A binder for this site on a GyrI-like domain-containing protein from Enterobacterales has to cover small hydrophobic side chains interspersed with acidic and basic ones, burying the former without stranding the charges. The starting design is a helical minibinder of 68 residues. All structures and binding outcomes here are computed predictions, not measurements.

Target sequence: MSIKFVSKASLPITGIRVTGPYAESIPLGFDALSRWVERHAIDAKDWVALYWDDPSQVAPQALRADVAVGFPAEAVLPEDSAVTMVKQTIPGGLFAVYHTKVTKDNFSQAWEDFYTALAGSEYHPVKGACFERYLDDGRSGTYEIEIYQSIAKND

Starting binder: SFEEYAKNFVDNNPELARYVVEEDGLTKEELVARMMDYAESYGRSYEKAGITREEAREVFERLFDAIQ

Backbone model:
């Protein structure tokens, strides 16, 4: 287990809010996002899933997340009435980061391993961004990902 | 309940499902298959909500019907 603690710059993004059980809503959201990226010829980088709710505390039907790509803060979104796109910025700051390779069957285990390792560290989670960054599209049967959690140093 | 789960799922997803169906020219069977593959690939969230696999398929069928 190799978890890092790094200071990161802000990341401007545009994306789609999804609501509902993550196993279904996140991939559907990325399906729509990738079609939007293709339709509008976006130079898409920094594919992320940004999580707003803890599945242990929020009913599956009410879970919120954003699926997004990097998008310059000053750039204007193309017109598209068929989908609601939202610009936002993931704030910079101190993050715990876990770079790993997963299969479709062990995404949840990677998140559990991440928080177990974080709990044993000098840091603790704080309010702020919690997201996955996708480094590839998983065509090989594995996904290379980075898991991010906003943190602060323990007293 | 199943009916409450199905209603919420359908109410939350119609814009995105319509976007994908129209862009890819999906039939009902193709959308349902894709959604079942997502569910099976990413942790079967429906099981944690007490929904059977067959019930989840029906939810995805209702989603397609709602975007017509």
């Amino acid at each position: 287990m190799s978890i890092k603690f790094v200071s990161k710059a802000s990341l401007p993004i545009t994306g789609i809010r999804v609501t509902g059980p993550y196993a279904e809503s996140i991939p559907l959201g990325f399906d729509a996002l990738s079609r939007w990226v293709e339709r509008h010829a976006i130079d898409a980088k920094d594919w992320v899933a940004l999580y707003w709710d803890d599945p242990s505390q929020v009913a599956p039907q009410a879970l919120r997340a954003d699926v997004a790509v990097g998008f310059p803060a000053e750039a204007v979104l193309p017109e598209d009435s068929a989908v609601t796109m939202v610009k936002q910025t993931i704030p910079g700051g101190l993050f715990a980061v876990y770079h790993t390779k997963v299969t479709k069957d062990n995404f949840s285990q990677a998140w559990e391993d991440f928080y177990t390792a974080l709990a044993g560290s000098e840091y603790h989670p704080v309010k702020g961004a919690c997201f996955e960054r996708y480094l590839d599209d998983g065509r090989s049967g594995t996904y290379e990902i980075e898991i991010y959690q906003s943190i602060a140093k323990n007293d | 309940s199943f009916e409450e789960y199905a209603k919420n799922f359908v109410d939350n997803n119609p814009e995105l499902a319509r976007y994908v169906v129209e862009e890819d020219g999906l039939t009902k069977e193709e959308l349902v298959a894709r959604m079942m593959d997502y569910a099976e690939s990413y942790g079967r969230s429906y099981e944690k909500a007490g929904i059977t696999r067959e019930e989840a398929r029906e939810v995805f069928e209702r989603l397609f019907d709602a975007i017509q």

Every edit is to the binder. Each variant is built on and compared with the running best, initially the starting design.

## Variant 1: F2L/N12G/V20I/D37E

N12 touches target T19 and hydrogen-bonds to the target's Q61 backbone, V20 rests on target D31 and A32, and F2 and D37 make no steady contact. Predicted affinity decreases sharply. I20 additionally reaches target L28, but G12 loses the asparagine's contacts. That loss is a plausible cause, though no edit is isolated.

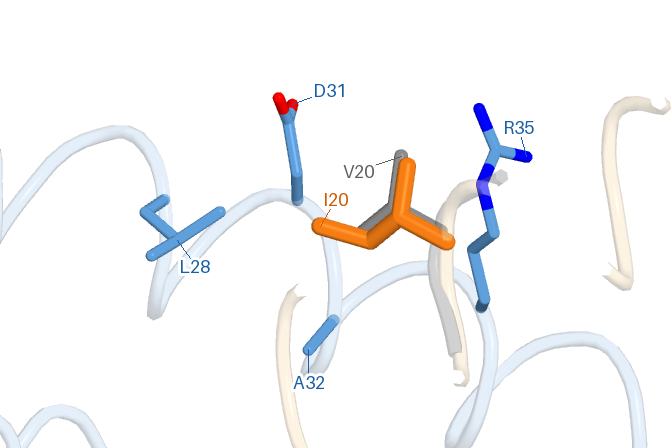
V20I beside target L28, D31, A32 and R35, with the old side chain gray, the new one orange and target residues blue. Throughout, dashed lines are the polar contacts of just the one model drawn; the text goes by what most predictions agree on, which may be fewer bonds.

## Variant 2: E15G/E23D/Y38S/R44E

On the target, E15 contacts V83 and T84, E23 engages R35 and R39, Y38 covers P27 and hydrogen-bonds to D31, and R44 grazes A23. The set is predicted to destabilize the complex greatly. No reliable pose emerges; shortening several contacting side chains probably removes too much interface.

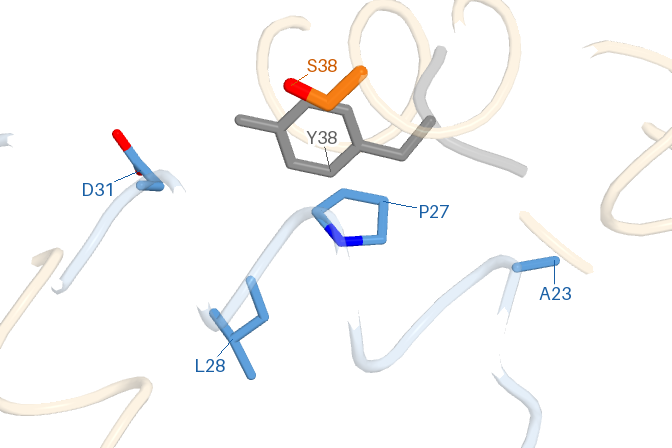
Y38S with target A23, P27, L28 and D31.

## Variant 3: F9D/R34T/Y38N/S41F

F9 lies against target P21 and E24, R34 and Y38 both bond to target D31, and S41 touches target K104. Predicted affinity decreases steeply, and the binder's placement becomes uncertain. Possible causes include removing both partners of D31 and putting an acid near E24.

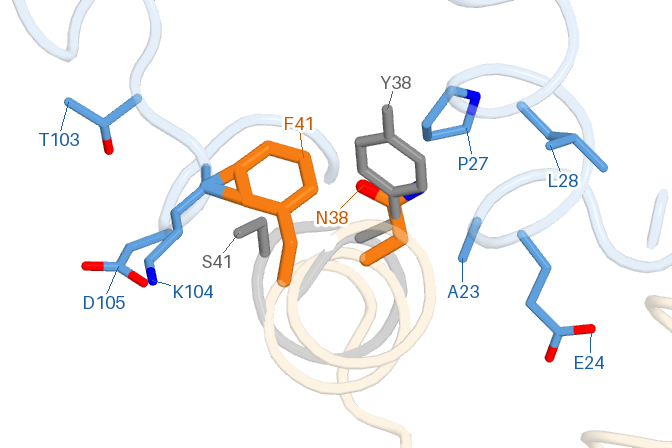
Y38N/S41F with target A23, E24, P27, L28 and K104.

## Variant 4: L16I/A17G/Y38E/S41D

L16 sits among target I16, L28 and A32, and A17 brushes that same leucine; Y38 meets target P27 and D31, and S41 target K104. These edits are predicted to destabilize the complex severely, leaving no trustworthy pose. Glutamate may repel D31, while glycine and a β-branched isoleucine could weaken the first helix.

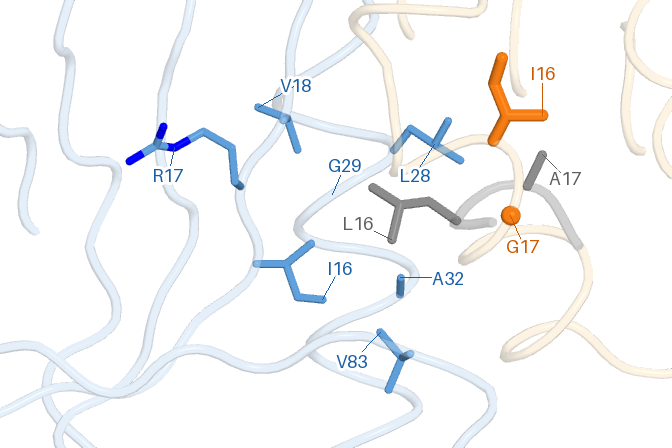
L16I/A17G overlaid on the earlier pose, near target I16, V18, L28 and A32.

## Variant 5: Y5F/D24E/S41D/Y42L

Y5 touches target P21, D24 pairs with target R35, and S41 meets target K104. Y42 lies on target A23, P27 and F107 and hydrogen-bonds to target Y143. Predicted affinity decreases by a wide margin, with no dependable binding geometry. Leucine may cover the tyrosine's patch poorly, but the edits cannot be separated.

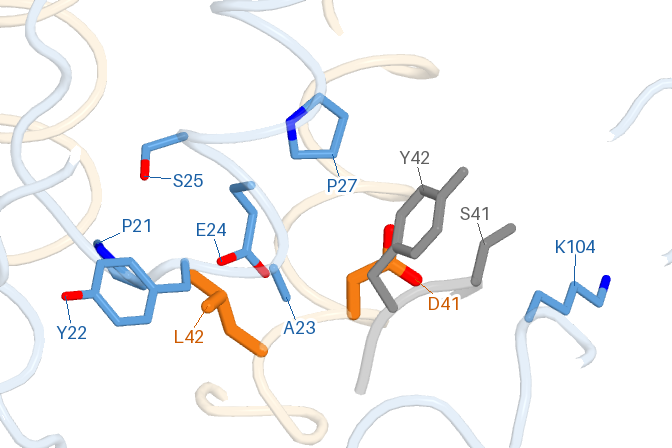
Y42L/S41D overlaid on the earlier pose, near target A23, P27 and K104.

## Variant 6: R34H

R34, in the second helix, forms a salt bridge with target D31, close to the like charge of target R35. This edit alone is predicted to destabilize the complex greatly, and the pose is left in doubt. Histidine, shorter and mostly neutral, probably cannot sustain the bridge.

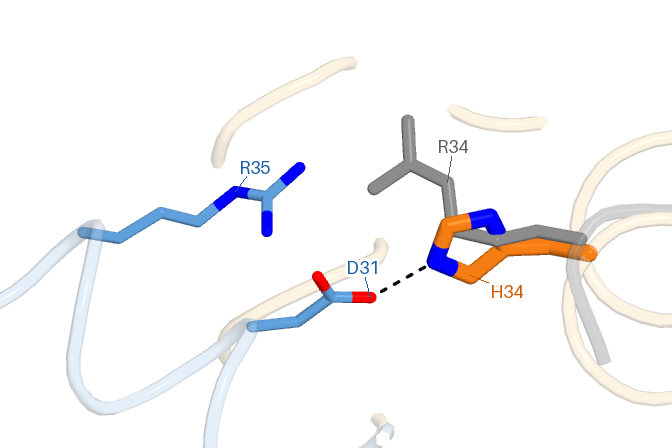
R34H with target D31 and R35.

## Variant 7: Y42F

Y42, in a loop, sets its ring against target A23, P27 and F107 and its hydroxyl toward target Y143. Predicted affinity is essentially unchanged, so the running best stays. F42 still touches all these residues, suggesting that the hydrogen bond is dispensable while the ring remains.

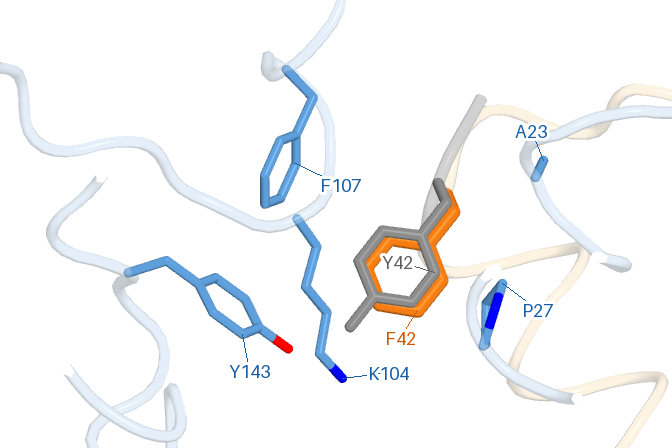
Y42F with target A23, P27, K104, F107 and Y143.

## Variant 8: E23D

E23 runs alongside target R35 and forms a salt bridge with target R39. Predicted affinity decreases sharply. D23 keeps the bridge but loses contact with R35, so charge alone appears insufficient. Aspartate is also a poorer helix former, which may contribute.

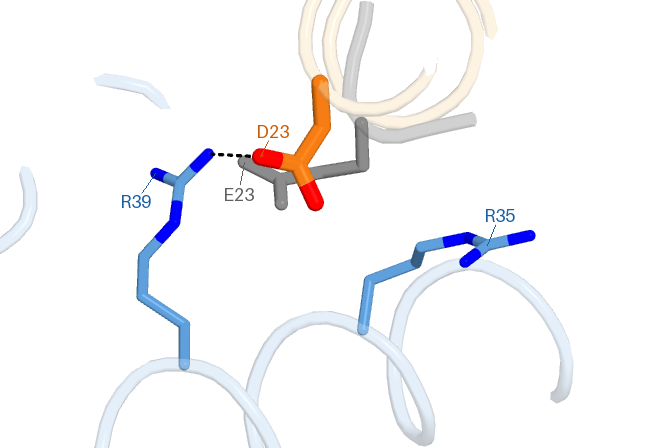
E23D with target R35 and R39.

## Variant 9: A17L

A17, in the first helix, only skims target L28. The edit is predicted to destabilize the complex considerably. L17 makes fuller contact with L28, and new hydrogen bonds appear elsewhere, but binder M35 leaves L28 and binder L16 leaves target A32. The added bulk seems to displace its neighbours.

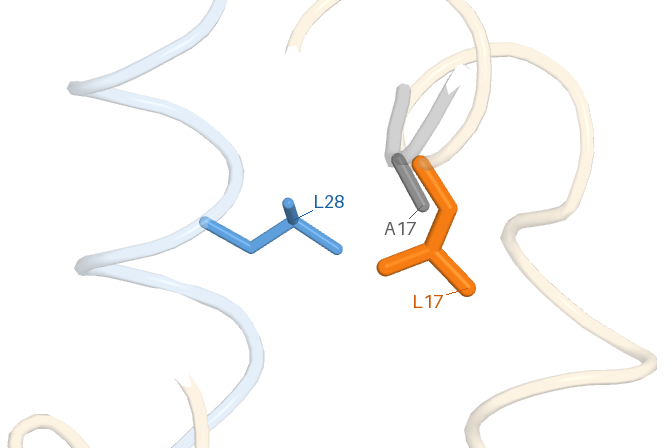
A17L with target L28.

## Variant 10: Y5H/E15L/Y19I/Y38W

Y19 nestles among target A32, R35, W36, A82 and V83, hydrogen-bonding to target R39 and D80. Y5 touches target P21, E15 target V83 and T84, and Y38 target P27 and D31. Predicted affinity decreases drastically, and no credible pose is found. Y19I is a natural suspect, since isoleucine lacks the reach and hydroxyl, but it is not tested alone.

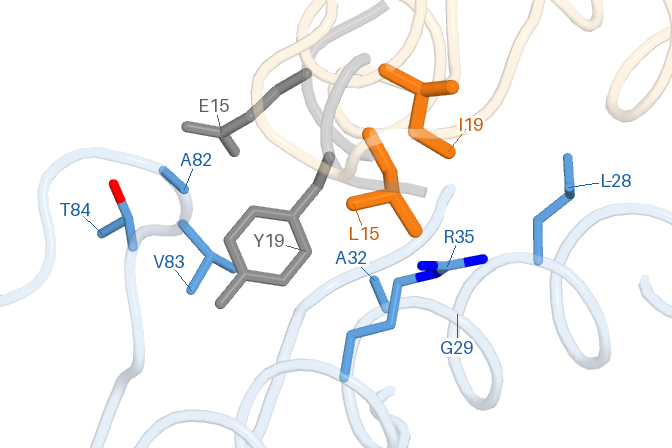
Y19I/E15L with target A32, R35, A82, V83 and T84.

## Variant 11: E15L/A17I/S45M/F60Y

E15 hydrogen-bonds to target T84 and S45 to the target's A23 backbone; A17 grazes target L28, and F60 meets target E24. Together the edits are predicted to destabilize the complex severely. The pose is unresolved, so explanations are tentative: polar contacts are removed, and position 17 again gains bulk.

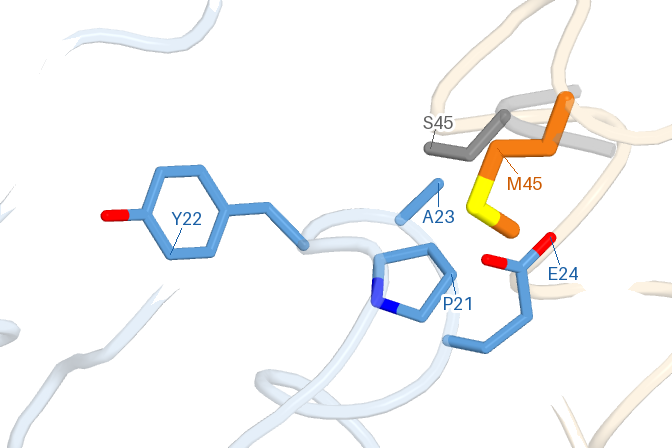
S45M overlaid on the earlier pose, near target P21, Y22, A23 and E24.

## Variant 12: N12E/Y38H/A39S/S45D

N12, Y38 and S45 hydrogen-bond to target Q61, D31 and A23 respectively, and A39 touches target E24. Predicted affinity decreases heavily. S39 picks up the A23 backbone, but E12 scarcely reaches target T19, H38 touches target P27 and D31 without a hydrogen bond, and D45 loses steady contact. The losses probably outweigh the gains.

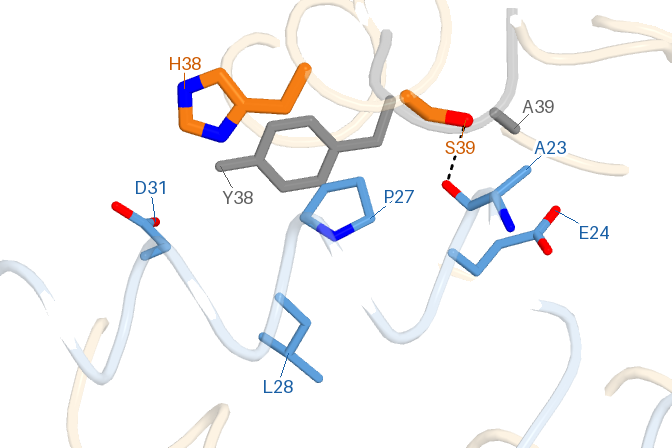
Y38H/A39S with target A23, E24, P27, L28 and D31.

## Variant 13: A56L

A56, in the fourth helix, has no steady contact with the target. The edit is predicted to stabilize the complex and is carried into the running best. L56 just brushes target E24, which binder M35 now also touches, while binder L16 loses target A32 and binder S45 its hydrogen bond. These contacts hardly explain the gain; leucine may improve the binder's internal packing.

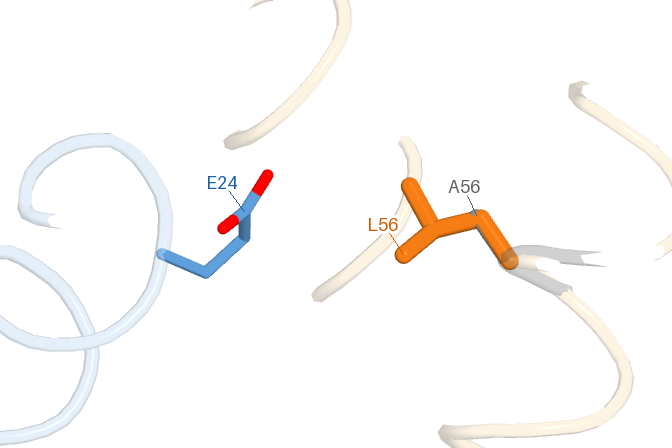
A56L with target E24.

## Variant 14: F9G/Y38W/Y42F/K48L

F9 covers target P21 and E24, Y38 target P27 and D31, and Y42 target A23 and P27, with a hydrogen bond to target Y143. K48 makes no steady contact. Predicted affinity decreases greatly. The binder shifts: W38 and F42 reach target F30, L48 skims target S108, and G9 bonds to E24 through its backbone. Binder Y19 loses target W36 and D80, and binder N12 its bond to target Q61. Removing one ring and enlarging another may unseat the binder.

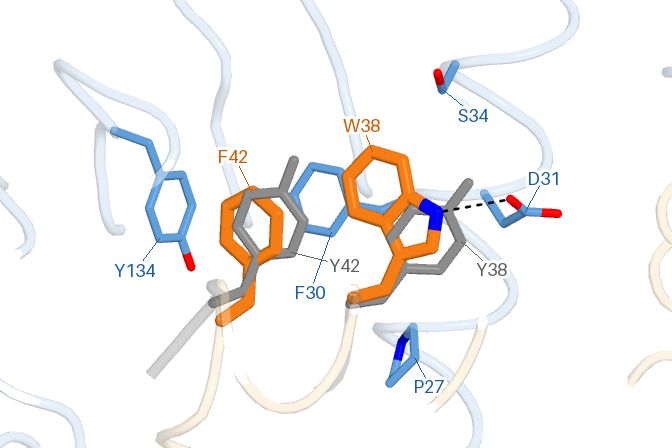
Y38W/Y42F with the old binder overlaid on the new pose, near target P27, F30, D31, S34 and Y134.

## Variant 15: N8E/N13Q/P14A/Y42F

N8 touches target Q61, N13 target L28, and Y42 target A23, P27 and Y143; P14 has no steady partner. Predicted affinity increases, and all four edits join A56L in the running best. E8 stays on Q61, Q13 hydrogen-bonds to the target's T19 backbone, F42 adds target K104 and F107 while losing the Y143 bond, and binder L16 regains target A32. Replacing proline may also steady the first helix, but no edit can be credited alone.

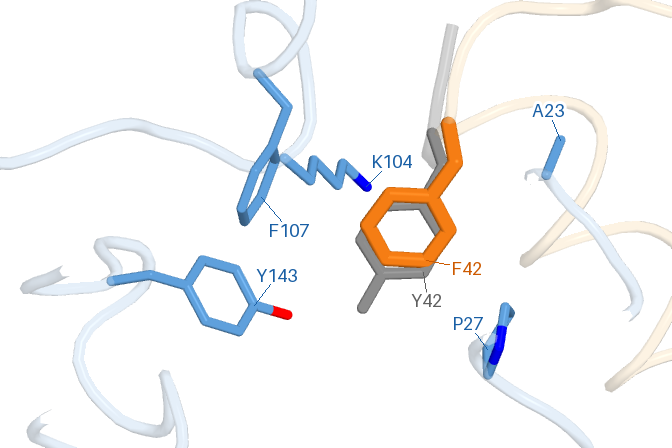
Y42F with target A23, P27, K104, F107 and Y143.

## Variant 16: E8N

E8 rests against target Q61, and this edit restores the original asparagine. Predicted affinity holds about level, and the running best keeps E8. N8 makes the same contact. With Y42F also neutral earlier, the preceding gain more likely comes from N13Q, P14A or both.

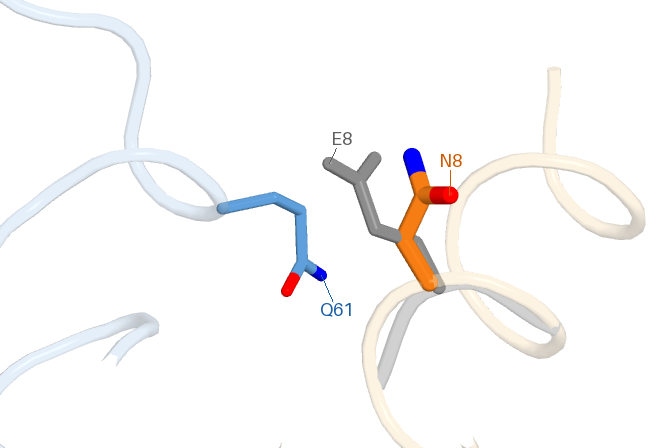
E8N with target Q61.

## Variant 17: F9R

F9 lies across target P21 and E24. The edit is predicted to destabilize the complex and is not kept. R9 touches P21 and target Q61 and forms a salt bridge with E24, but binder Y5 and Q13 lose their hydrogen bonds to target Q61 and T19, and binder M35 leaves E24. The ring apparently supports its neighbours better than the new charge does.

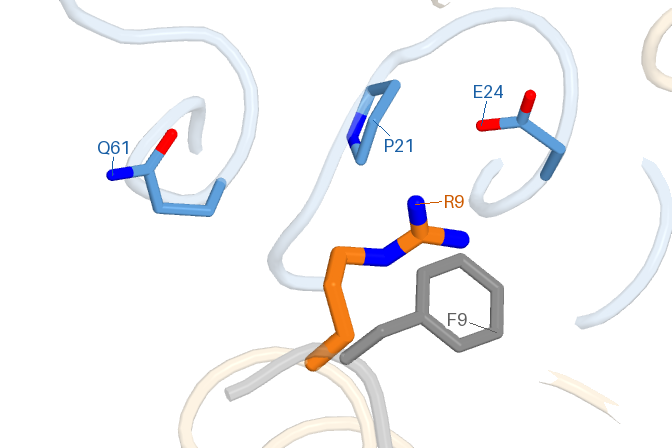
F9R with target P21, E24 and Q61.

## What the target asks of a binder

The best design overall is variant 15, which carries N8E/N13Q/P14A/Y42F/A56L. Its interface is confidently modelled, and its predicted affinity is far above that of the start.

Final binder: SFEEYAKEFVDNQAELARYVVEEDGLTKEELVARMMDYAESFGRSYEKAGITREELREVFERLFDAIQ

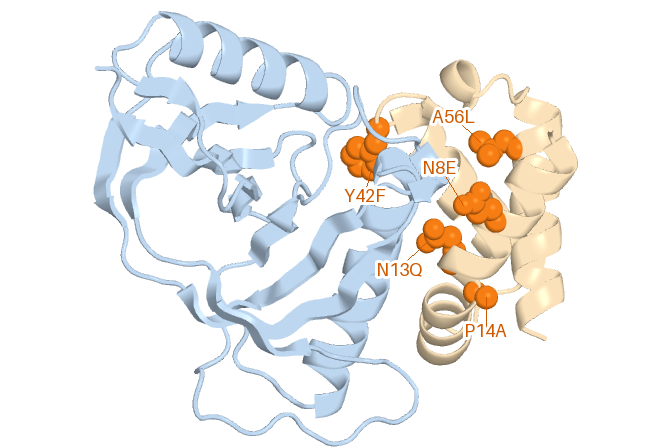
The final complex, with the target pale blue, the binder pale orange and side chains that differ from the start as orange spheres.

The predictions favor hydrophobic cover from binder L16, V20 and M35 around target L28, with a small residue at binder position 17. They favor aromatic rings at binder position 9, against target P21 and E24, and at 42, over target A23, P27 and F107, where phenylalanine and tyrosine do about equally well. Binder Y19 and Y38 combine ring contacts with hydrogen bonds to target D80 and D31, though both are only ever replaced alongside other edits.

Among the charges, the predictions favor binder R34 opposite target D31 and the full length of binder E23 along target R35 and R39. Binder N12 and Q13 bond to the target's backbone in the best design, which also has alanine at 14 and leucine at 56. The changes to avoid, on this computed evidence, are shortening the charged side chains at 23 and 34, adding bulk at 17, and trading the ring at 9 for a salt bridge.